# Mutating a nanobody against an archaeal DUF192 domain-containing protein

Target sequence: MAMIQNITKKKHLIKNVKYCNSFISKSLGAMFKRRVDKAYVFPLDFESKYAATIHMMFVFTPLVVLWLNSERVVIDKVLAKPWHVYAPSEPARWVIELPPKHVDHVEIGDYLEFL

Starting nanobody, numbered sequentially along the chain: EVQLVESGGGLVQAGGSLRLFCAASGFTVRGKNIAWLRQAPGKRREWVALIGGDGSIYYADSVKDRFTISRDNAKNTVSLQMNSLKPEDTAIYFCARFVGRFFDLWGQGTQVTVSS

Structure prediction before any mutation:
Amino acid sequence: MAMIQNITKKKHLIKNVKYCNSFISKSLGAMFKRRVDKAYVFPLDFESKYAATIHMMFVFTPLVVLWLNSERVVIDKVLAKPWHVYAPSEPARWVIELPPKHVDHVEIGDYLEFL
Amino acid sequence: EVQLVESGGGLVQAGGSLRLFCAASGFTVRGKNIAWLRQAPGKRREWVALIGGDGSIYYADSVKDRFTISRDNAKNTVSLQMNSLKPEDTAIYFCARFVGRFFDLWGQGTQVTVSS
């Protein structure tokens, strides 16, 4: 699926989505991008706080970072700054990066669909 | 097997210094991205210092000019020299390796306690 929907708010969130598999994409997500206009979805192998810790090194713009549990419910959200590291408050199965304009379009507790 | 093991933690008075070591086994630290992070009770884990595989070095603002990260390829270690320690530096300190955007190997952590 090439978009993310906020089911809880009954809205389309973003239609330009890249799925970043840990083995295939070797994806850097938004690293080294001059402009970020898509979402990046990072699946993790299991729910974890430690494995879900994401860094913003070489990311040149703020991004909305969401952590989701296995049920695809948002369990944490930050407006992440370049050159910082963020860990979720609860174990996460998914990490999603969004352009900063979406900071108010998703809240903790929202259920998202993106598979 | 691949692991990172931290050492050098302990109790120190404010204004003191401490040196932490991160020893790698099962891989060489040369060319790897290694970071130090810390977690104080009741707080989120936060980044402290990073040494990139290319030798680039970065510090969190809260420790800049007080902490120094270095890599010793001969001993297969990364170390963190911590000077002018403050009570707010009290935390469990972790070293970790990262690839891409995420950390794929964590040590178990070493406690640093700074008393006033």

All structures and binding effects described here are predicted by computation, and none has been measured in a laboratory.

1. Does isoleucine in place of Phe102, in CDR3, make the binder stick better to the target? No, predicted binding is far worse. Phe102 nestles among the target's Phe42, Ala52, Ile54 and Val95, whereas the variant cannot be placed reliably. The smaller, branched side chain probably fills this hydrophobic pocket poorly. The starting design remains the reference, meaning the best design so far, on which each round builds.

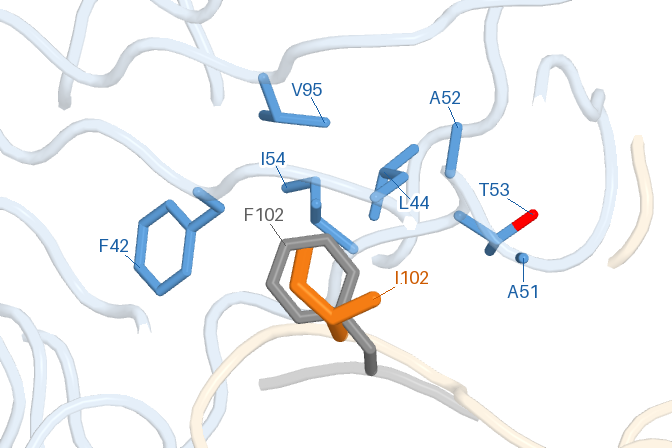
Isoleucine in place of Phe102 near target Phe42, Ala52, Ile54 and Val95, with the old side chain gray, the new one orange and target residues blue. Only one of the repeated predictions is pictured each time, with dashes for its possible hydrogen bonds; the text counts only contacts that most of the models share.

2. Does the variant with leucine in place of Gly100, in CDR3, hold the target more tightly? Seemingly not; its modelled grip loosens. Leucine keeps the backbone hydrogen bond to target His55 and reaches target Ser27, but the binder's Arg101 stops resting against His55. A side chain here may disturb the loop's fit.

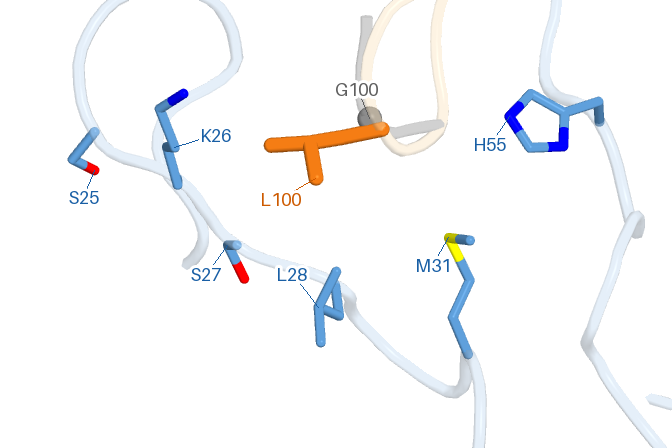
Leucine in place of Gly100, with target Ser27, Leu28 and His55.

3. Judge tryptophan in place of Arg101, in CDR3: does predicted binding drop? Yes, it drops. Arginine forms a salt bridge with target Glu97 and hydrogen bonds to the backbone of target Leu28 and His55. Tryptophan lies against the target's Arg34, Phe42 and Glu97 but keeps only the main-chain bond to His55. Its bulk apparently does not repay the lost polar contacts.

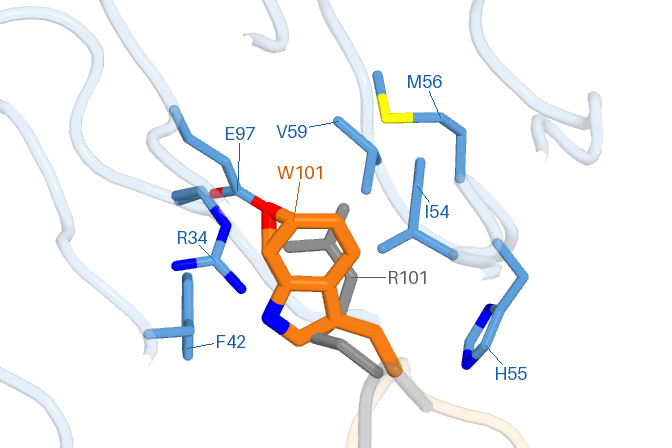
Tryptophan in place of Arg101, with target Arg34, Phe42, His55 and Glu97.

4. Do methionine in place of Tyr58, in CDR2, and lysine in place of Phe102 make the binder stick better? No, computed binding is far worse. Tyr58 touched target Trp83 and Phe102 filled the hydrophobic pocket, but now no dependable binding arrangement emerges. Burying lysine's charge would probably be costly, though this round cannot separate the mutations.

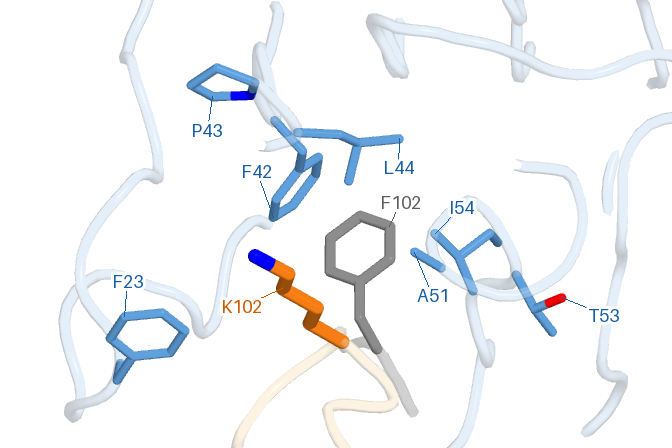
Lysine in place of Phe102, with target Phe42, Leu44 and Ile54.

5. Does the variant with methionine in place of Arg101 hold on more tightly? Seemingly yes; predicted binding improves. Methionine gives up the salt bridge but keeps the main-chain bond to target His55, adds another to Ser27, and lies along the target's Leu28 to Met31, Ile54, Val59 and Glu97. A flexible, uncharged chain may suit this largely nonpolar site. The binder's Val99 also gains contact with target Lys26, and its Gly100 and Asp104 with target Ser25. This variant becomes the reference.

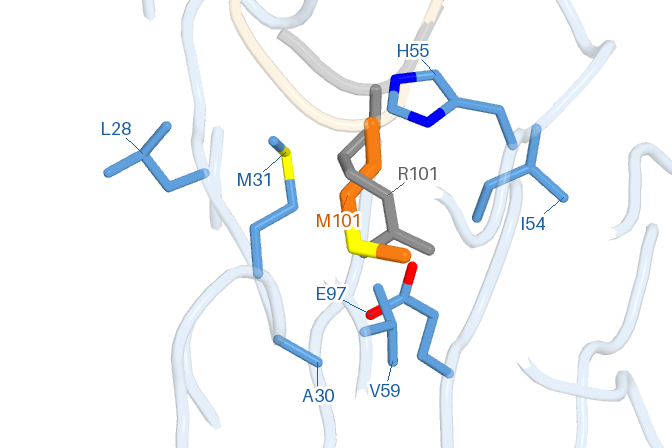
Methionine in place of Arg101, with target Leu28, Met31, His55 and Glu97.

6. Judge tryptophan in place of Phe102: does binding drop? Yes, it is predicted to drop sharply. In the reference, Phe102 touches the target's Ile24, Phe42, Ala52, Ile54 and Val95. With tryptophan, the binder's position becomes uncertain. Being aromatic is apparently not enough, and the double ring may be too large.

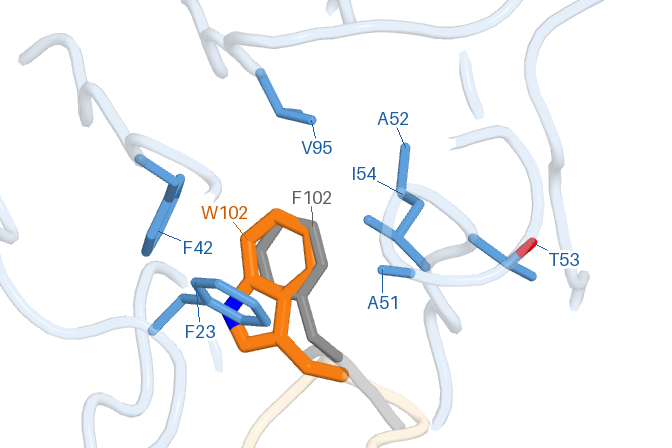
Tryptophan in place of Phe102, with target Phe42, Ala52, Ile54 and Val95.

7. Do isoleucine in place of Leu50, in CDR2, and histidine in place of Phe102 help the binder stick? No, they make predicted binding much worse. Ile50 retains target Met57 and adds Phe58. His102 trades the usual pocket contacts for target Leu44 and a hydrogen bond to the Ala51 backbone, and the binder shifts. The more polar ring may suit the pocket poorly, but neither mutation is tested alone.

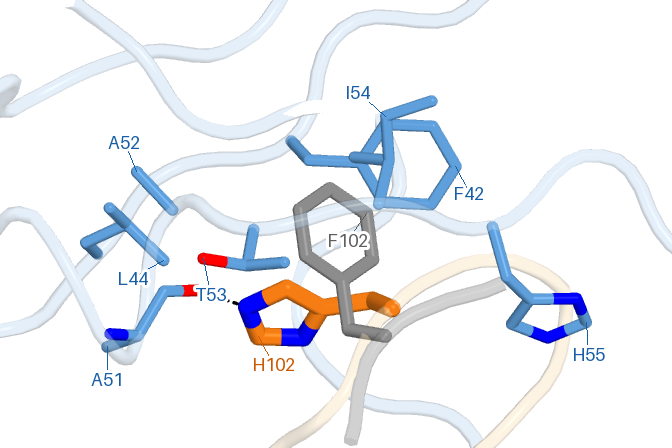
Histidine in place of Phe102, with target Phe42, Leu44 and Ala51.

8. Does the variant with tyrosine in place of Asp104, in CDR3, hold on more tightly? Seemingly not; its computed grip loosens greatly. Aspartate touches target Ser25, while tyrosine meets Ile24 instead. The binder's Gly100 loses its bond to Ser25, and its Trp47 and Tyr58 lose their packing against target Trp83. The large ring may unsettle the fit well beyond its own position.

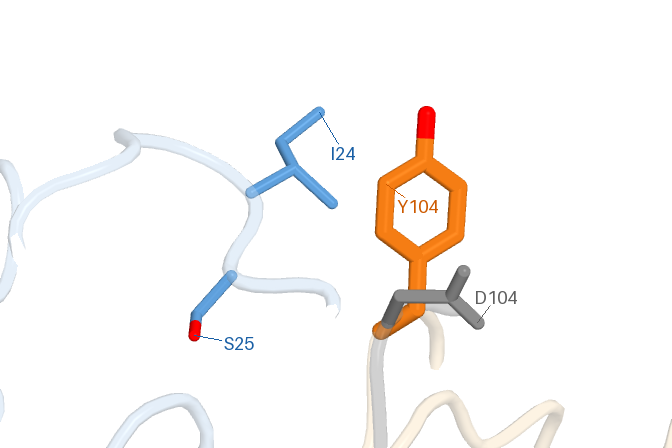
Tyrosine in place of Asp104, with target Ile24 and Ser25.

9. Judge serine in place of Gly100: does modelled binding drop? Yes, it drops. The backbone bond to target His55 survives, but that to Ser25 goes. The binder shifts, and its Met101 leaves target Leu28, Gly29 and Ala30 for Phe42. Together with round 2, this suggests that the loop needs glycine's small size or backbone freedom.

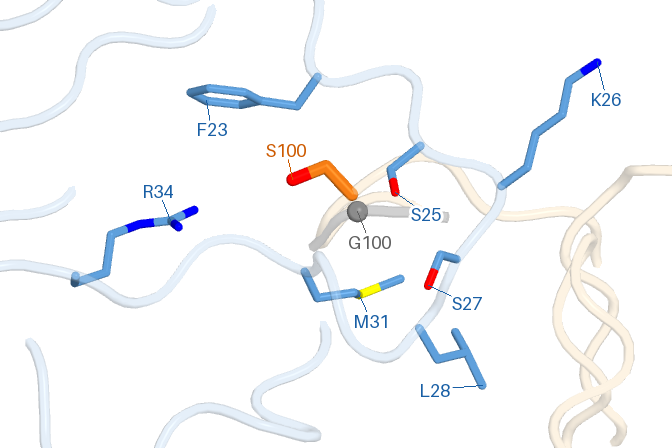
Serine in place of Gly100, with target Ser25, Ser27 and Leu28.

10. Do tyrosine in place of Met101 and glutamine in place of Asp104 make the binder stick better? No, binding is expected to be far worse. Met101 lay along the target loop around Ala30, and Asp104 touched target Ser25. The variant yields no trustworthy complex, so contacts cannot show which mutation is responsible.

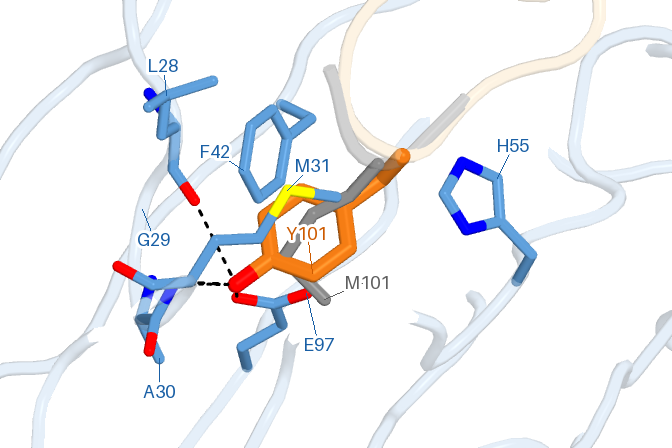
Tyrosine in place of Met101, with target Ala30, Phe42, His55 and Glu97.

11. With threonine in place of Val99, in CDR3, and aspartate in place of Phe102, does the binder hold on more tightly? Seemingly not; its predicted grip is far looser. Val99 rested on target Lys26 and Phe102 sat in the pocket, but the variant finds no convincing placement. A negative charge among hydrophobic residues is a likely cause, although threonine may contribute.

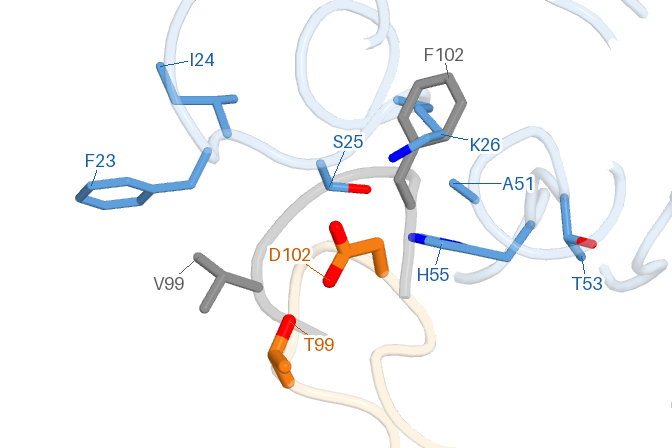
Aspartate in place of Phe102 and threonine in place of Val99, with target Ile24, Lys26, Ala51 and Thr53.

12. Judge tyrosine in place of Phe98, in CDR3: does predicted binding drop? No, it holds about steady. Either ring leans on target His55, and the added hydroxyl brings no evident benefit. The binder's Val99, Gly100 and Asp104 lose their contacts with target Ser25 and Lys26, suggesting that these are dispensable. The reference keeps Phe98.

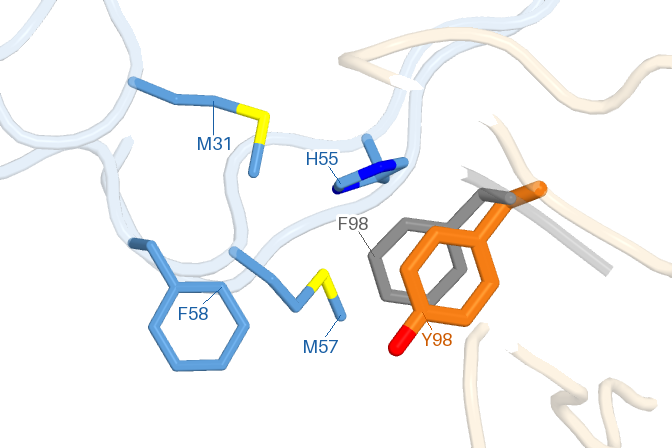
Tyrosine in place of Phe98, with target His55, Met57 and Phe58.

13. Do glycine in place of Val99 and tyrosine in place of Met101 help the binder stick? No, they make computed binding worse. Gly99 gives up target Lys26 and only grazes His55. Tyr101 hydrogen bonds to target Glu97 and the Ala30 backbone, but lacks methionine's contacts with Met31 and Ile54. As in round 3, a bulky ring may fit poorly here, though glycine could also loosen the loop.

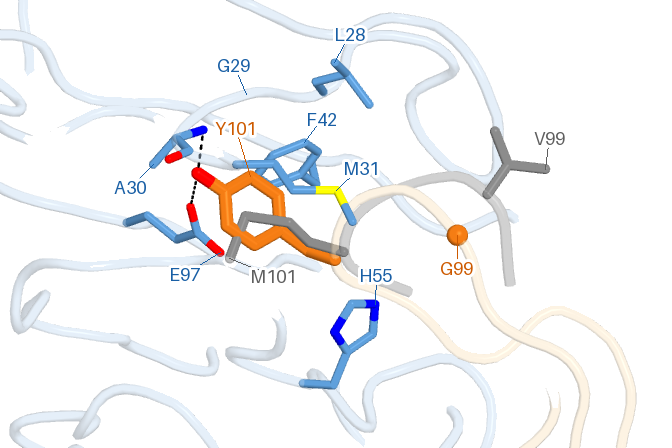
Tyrosine in place of Met101 and glycine in place of Val99, with target Ala30, Phe42, His55 and Glu97.

14. Does the variant with only methionine in place of Tyr58 hold on more tightly? Seemingly not; its modelled grip loosens. Tyrosine spans target Phe58 and Trp83, while methionine reaches only Trp83, and CDR3 contacts with target Ser25 and Lys26 also go. A ring probably suits these aromatic neighbours better. The loss is milder than in round 4, which points to Lys102 there, although the references differ.

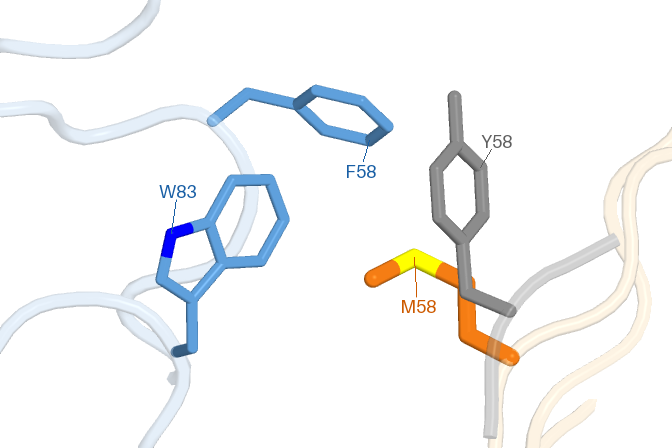
Methionine in place of Tyr58, with target Phe58 and Trp83.

15. Judge asparagine in place of Val99: does binding drop? Yes, it is predicted to drop. The residue's contact moves from target Lys26 to Ser25. The binder's Tyr58, Gly100 and Met101 lose contacts with target Trp83, Ser25 and Leu28, respectively. Branched, nonpolar valine may help hold the loop in shape.

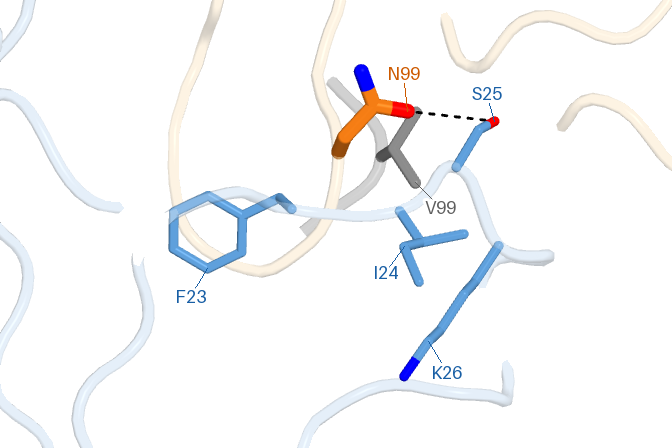
Asparagine in place of Val99, with target Ser25 and Lys26.

16. With Met101 now present, does isoleucine in place of Phe102 make the binder stick better? No, predicted binding is again far worse. The ring that touched target Phe42, Ile54 and their neighbours is gone, and the modelled complex is unreliable. The preference for phenylalanine seems to hold with either arginine or methionine beside it.

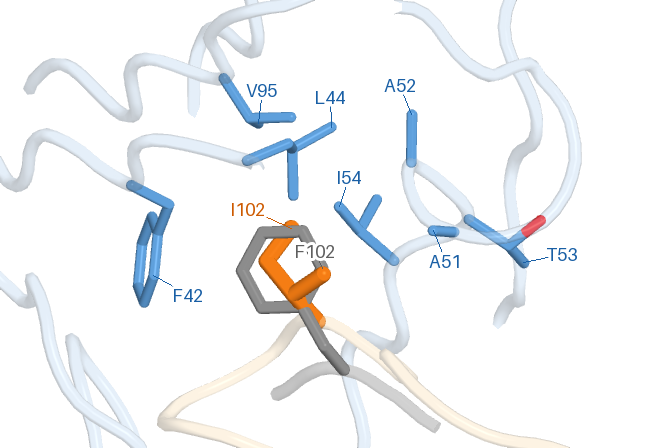
Isoleucine in place of Phe102, with target Phe42, Ala52, Ile54 and Val95.

17. With tryptophan in place of Gly52, in CDR2, and glutamine in place of Met101, does the binder hold on more tightly? Seemingly yes; computed binding improves. Gly52 had no lasting contact, whereas tryptophan reaches target Met31 and Phe58. Gln101 touches fewer residues than methionine, but keeps target Met31 and Ile54 and hydrogen bonds to Glu97 and the backbone of Ala30 and His55. New hydrophobic contact, better polar pairing or both could explain the gain. Both mutations enter the reference.

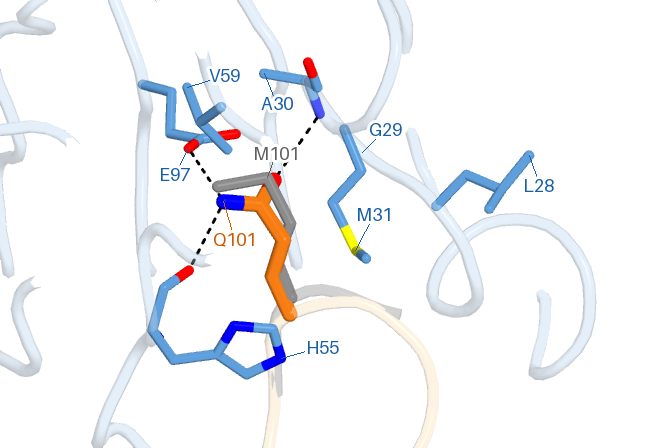
Glutamine in place of Met101, with target Ala30, Met31, His55 and Glu97.

18. Judge leucine in place of Phe98: does predicted binding drop? No, it climbs. Leucine rests against target His55 as phenylalanine did, so a ring seems unnecessary. In the binder's framework, Trp47 trades target Val85 for Trp83, while Arg45 loses its packing and Trp106 its hydrogen bond with target Tyr50. These changes do not clearly explain the gain. Leu98 is kept.

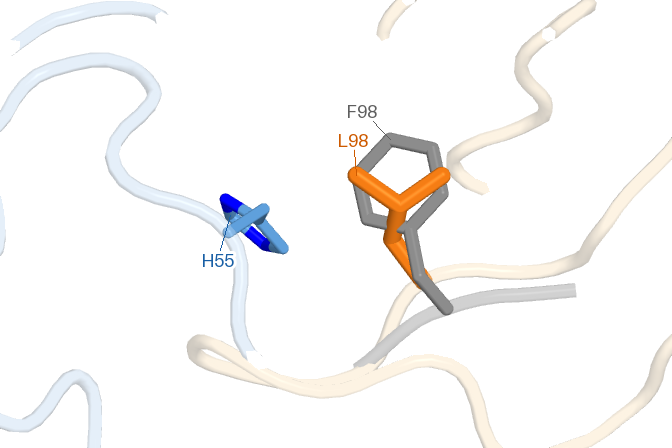
Leucine in place of Phe98, with target His55.

The best design overall has tryptophan in place of Gly52, leucine in place of Phe98 and glutamine in place of Arg101. Its interface is confidently modelled, and it is predicted to bind far better than the starting nanobody.

Final sequence: EVQLVESGGGLVQAGGSLRLFCAASGFTVRGKNIAWLRQAPGKRREWVALIWGDGSIYYADSVKDRFTISRDNAKNTVSLQMNSLKPEDTAIYFCARLVGQFFDLWGQGTQVTVSS

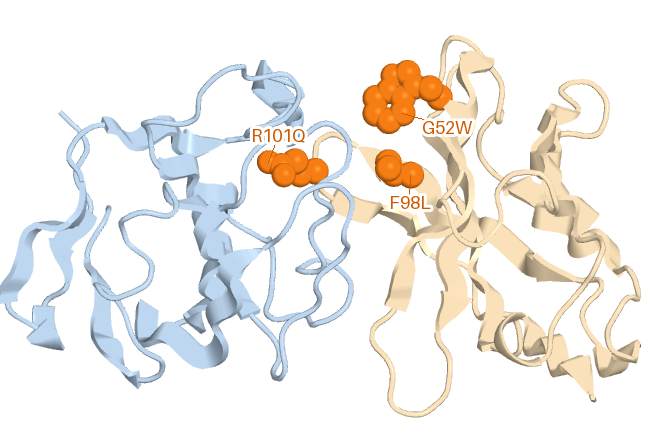
The whole final complex, with the target pale blue, the binder pale orange and the side chains that differ from the start as orange spheres.

Against this target, the predictions favor a CDR3 that places Phe102 in the hydrophobic pocket formed by target Phe42, Ala52, Ile54 and Val95, while the backbone of binder residues 100 and 101 hydrogen bonds to target His55. Around that anchor, they favor leucine at 98, valine at 99, glycine at 100 and aspartate at 104. Position 101 does best with a flexible, uncharged side chain: methionine, or glutamine when paired with Trp52.

The modelled interface also draws on large nonpolar side chains nearby. The binder's Trp52 and Tyr58 cover target Phe58, and Trp52 reaches Met31 as well. Its Leu37, Trp47, Phe103 and Trp106 cover the target surface made of Thr53, His55, Met57, Trp83 and Val85, although no round tests these positions.

Above all, the predictions argue against replacing Phe102, since every variant with a smaller, larger, polar or charged residue there fares far worse. They also disfavor a side chain at 100, bulky rings at 101 or 104, and the loss of the ring at 58.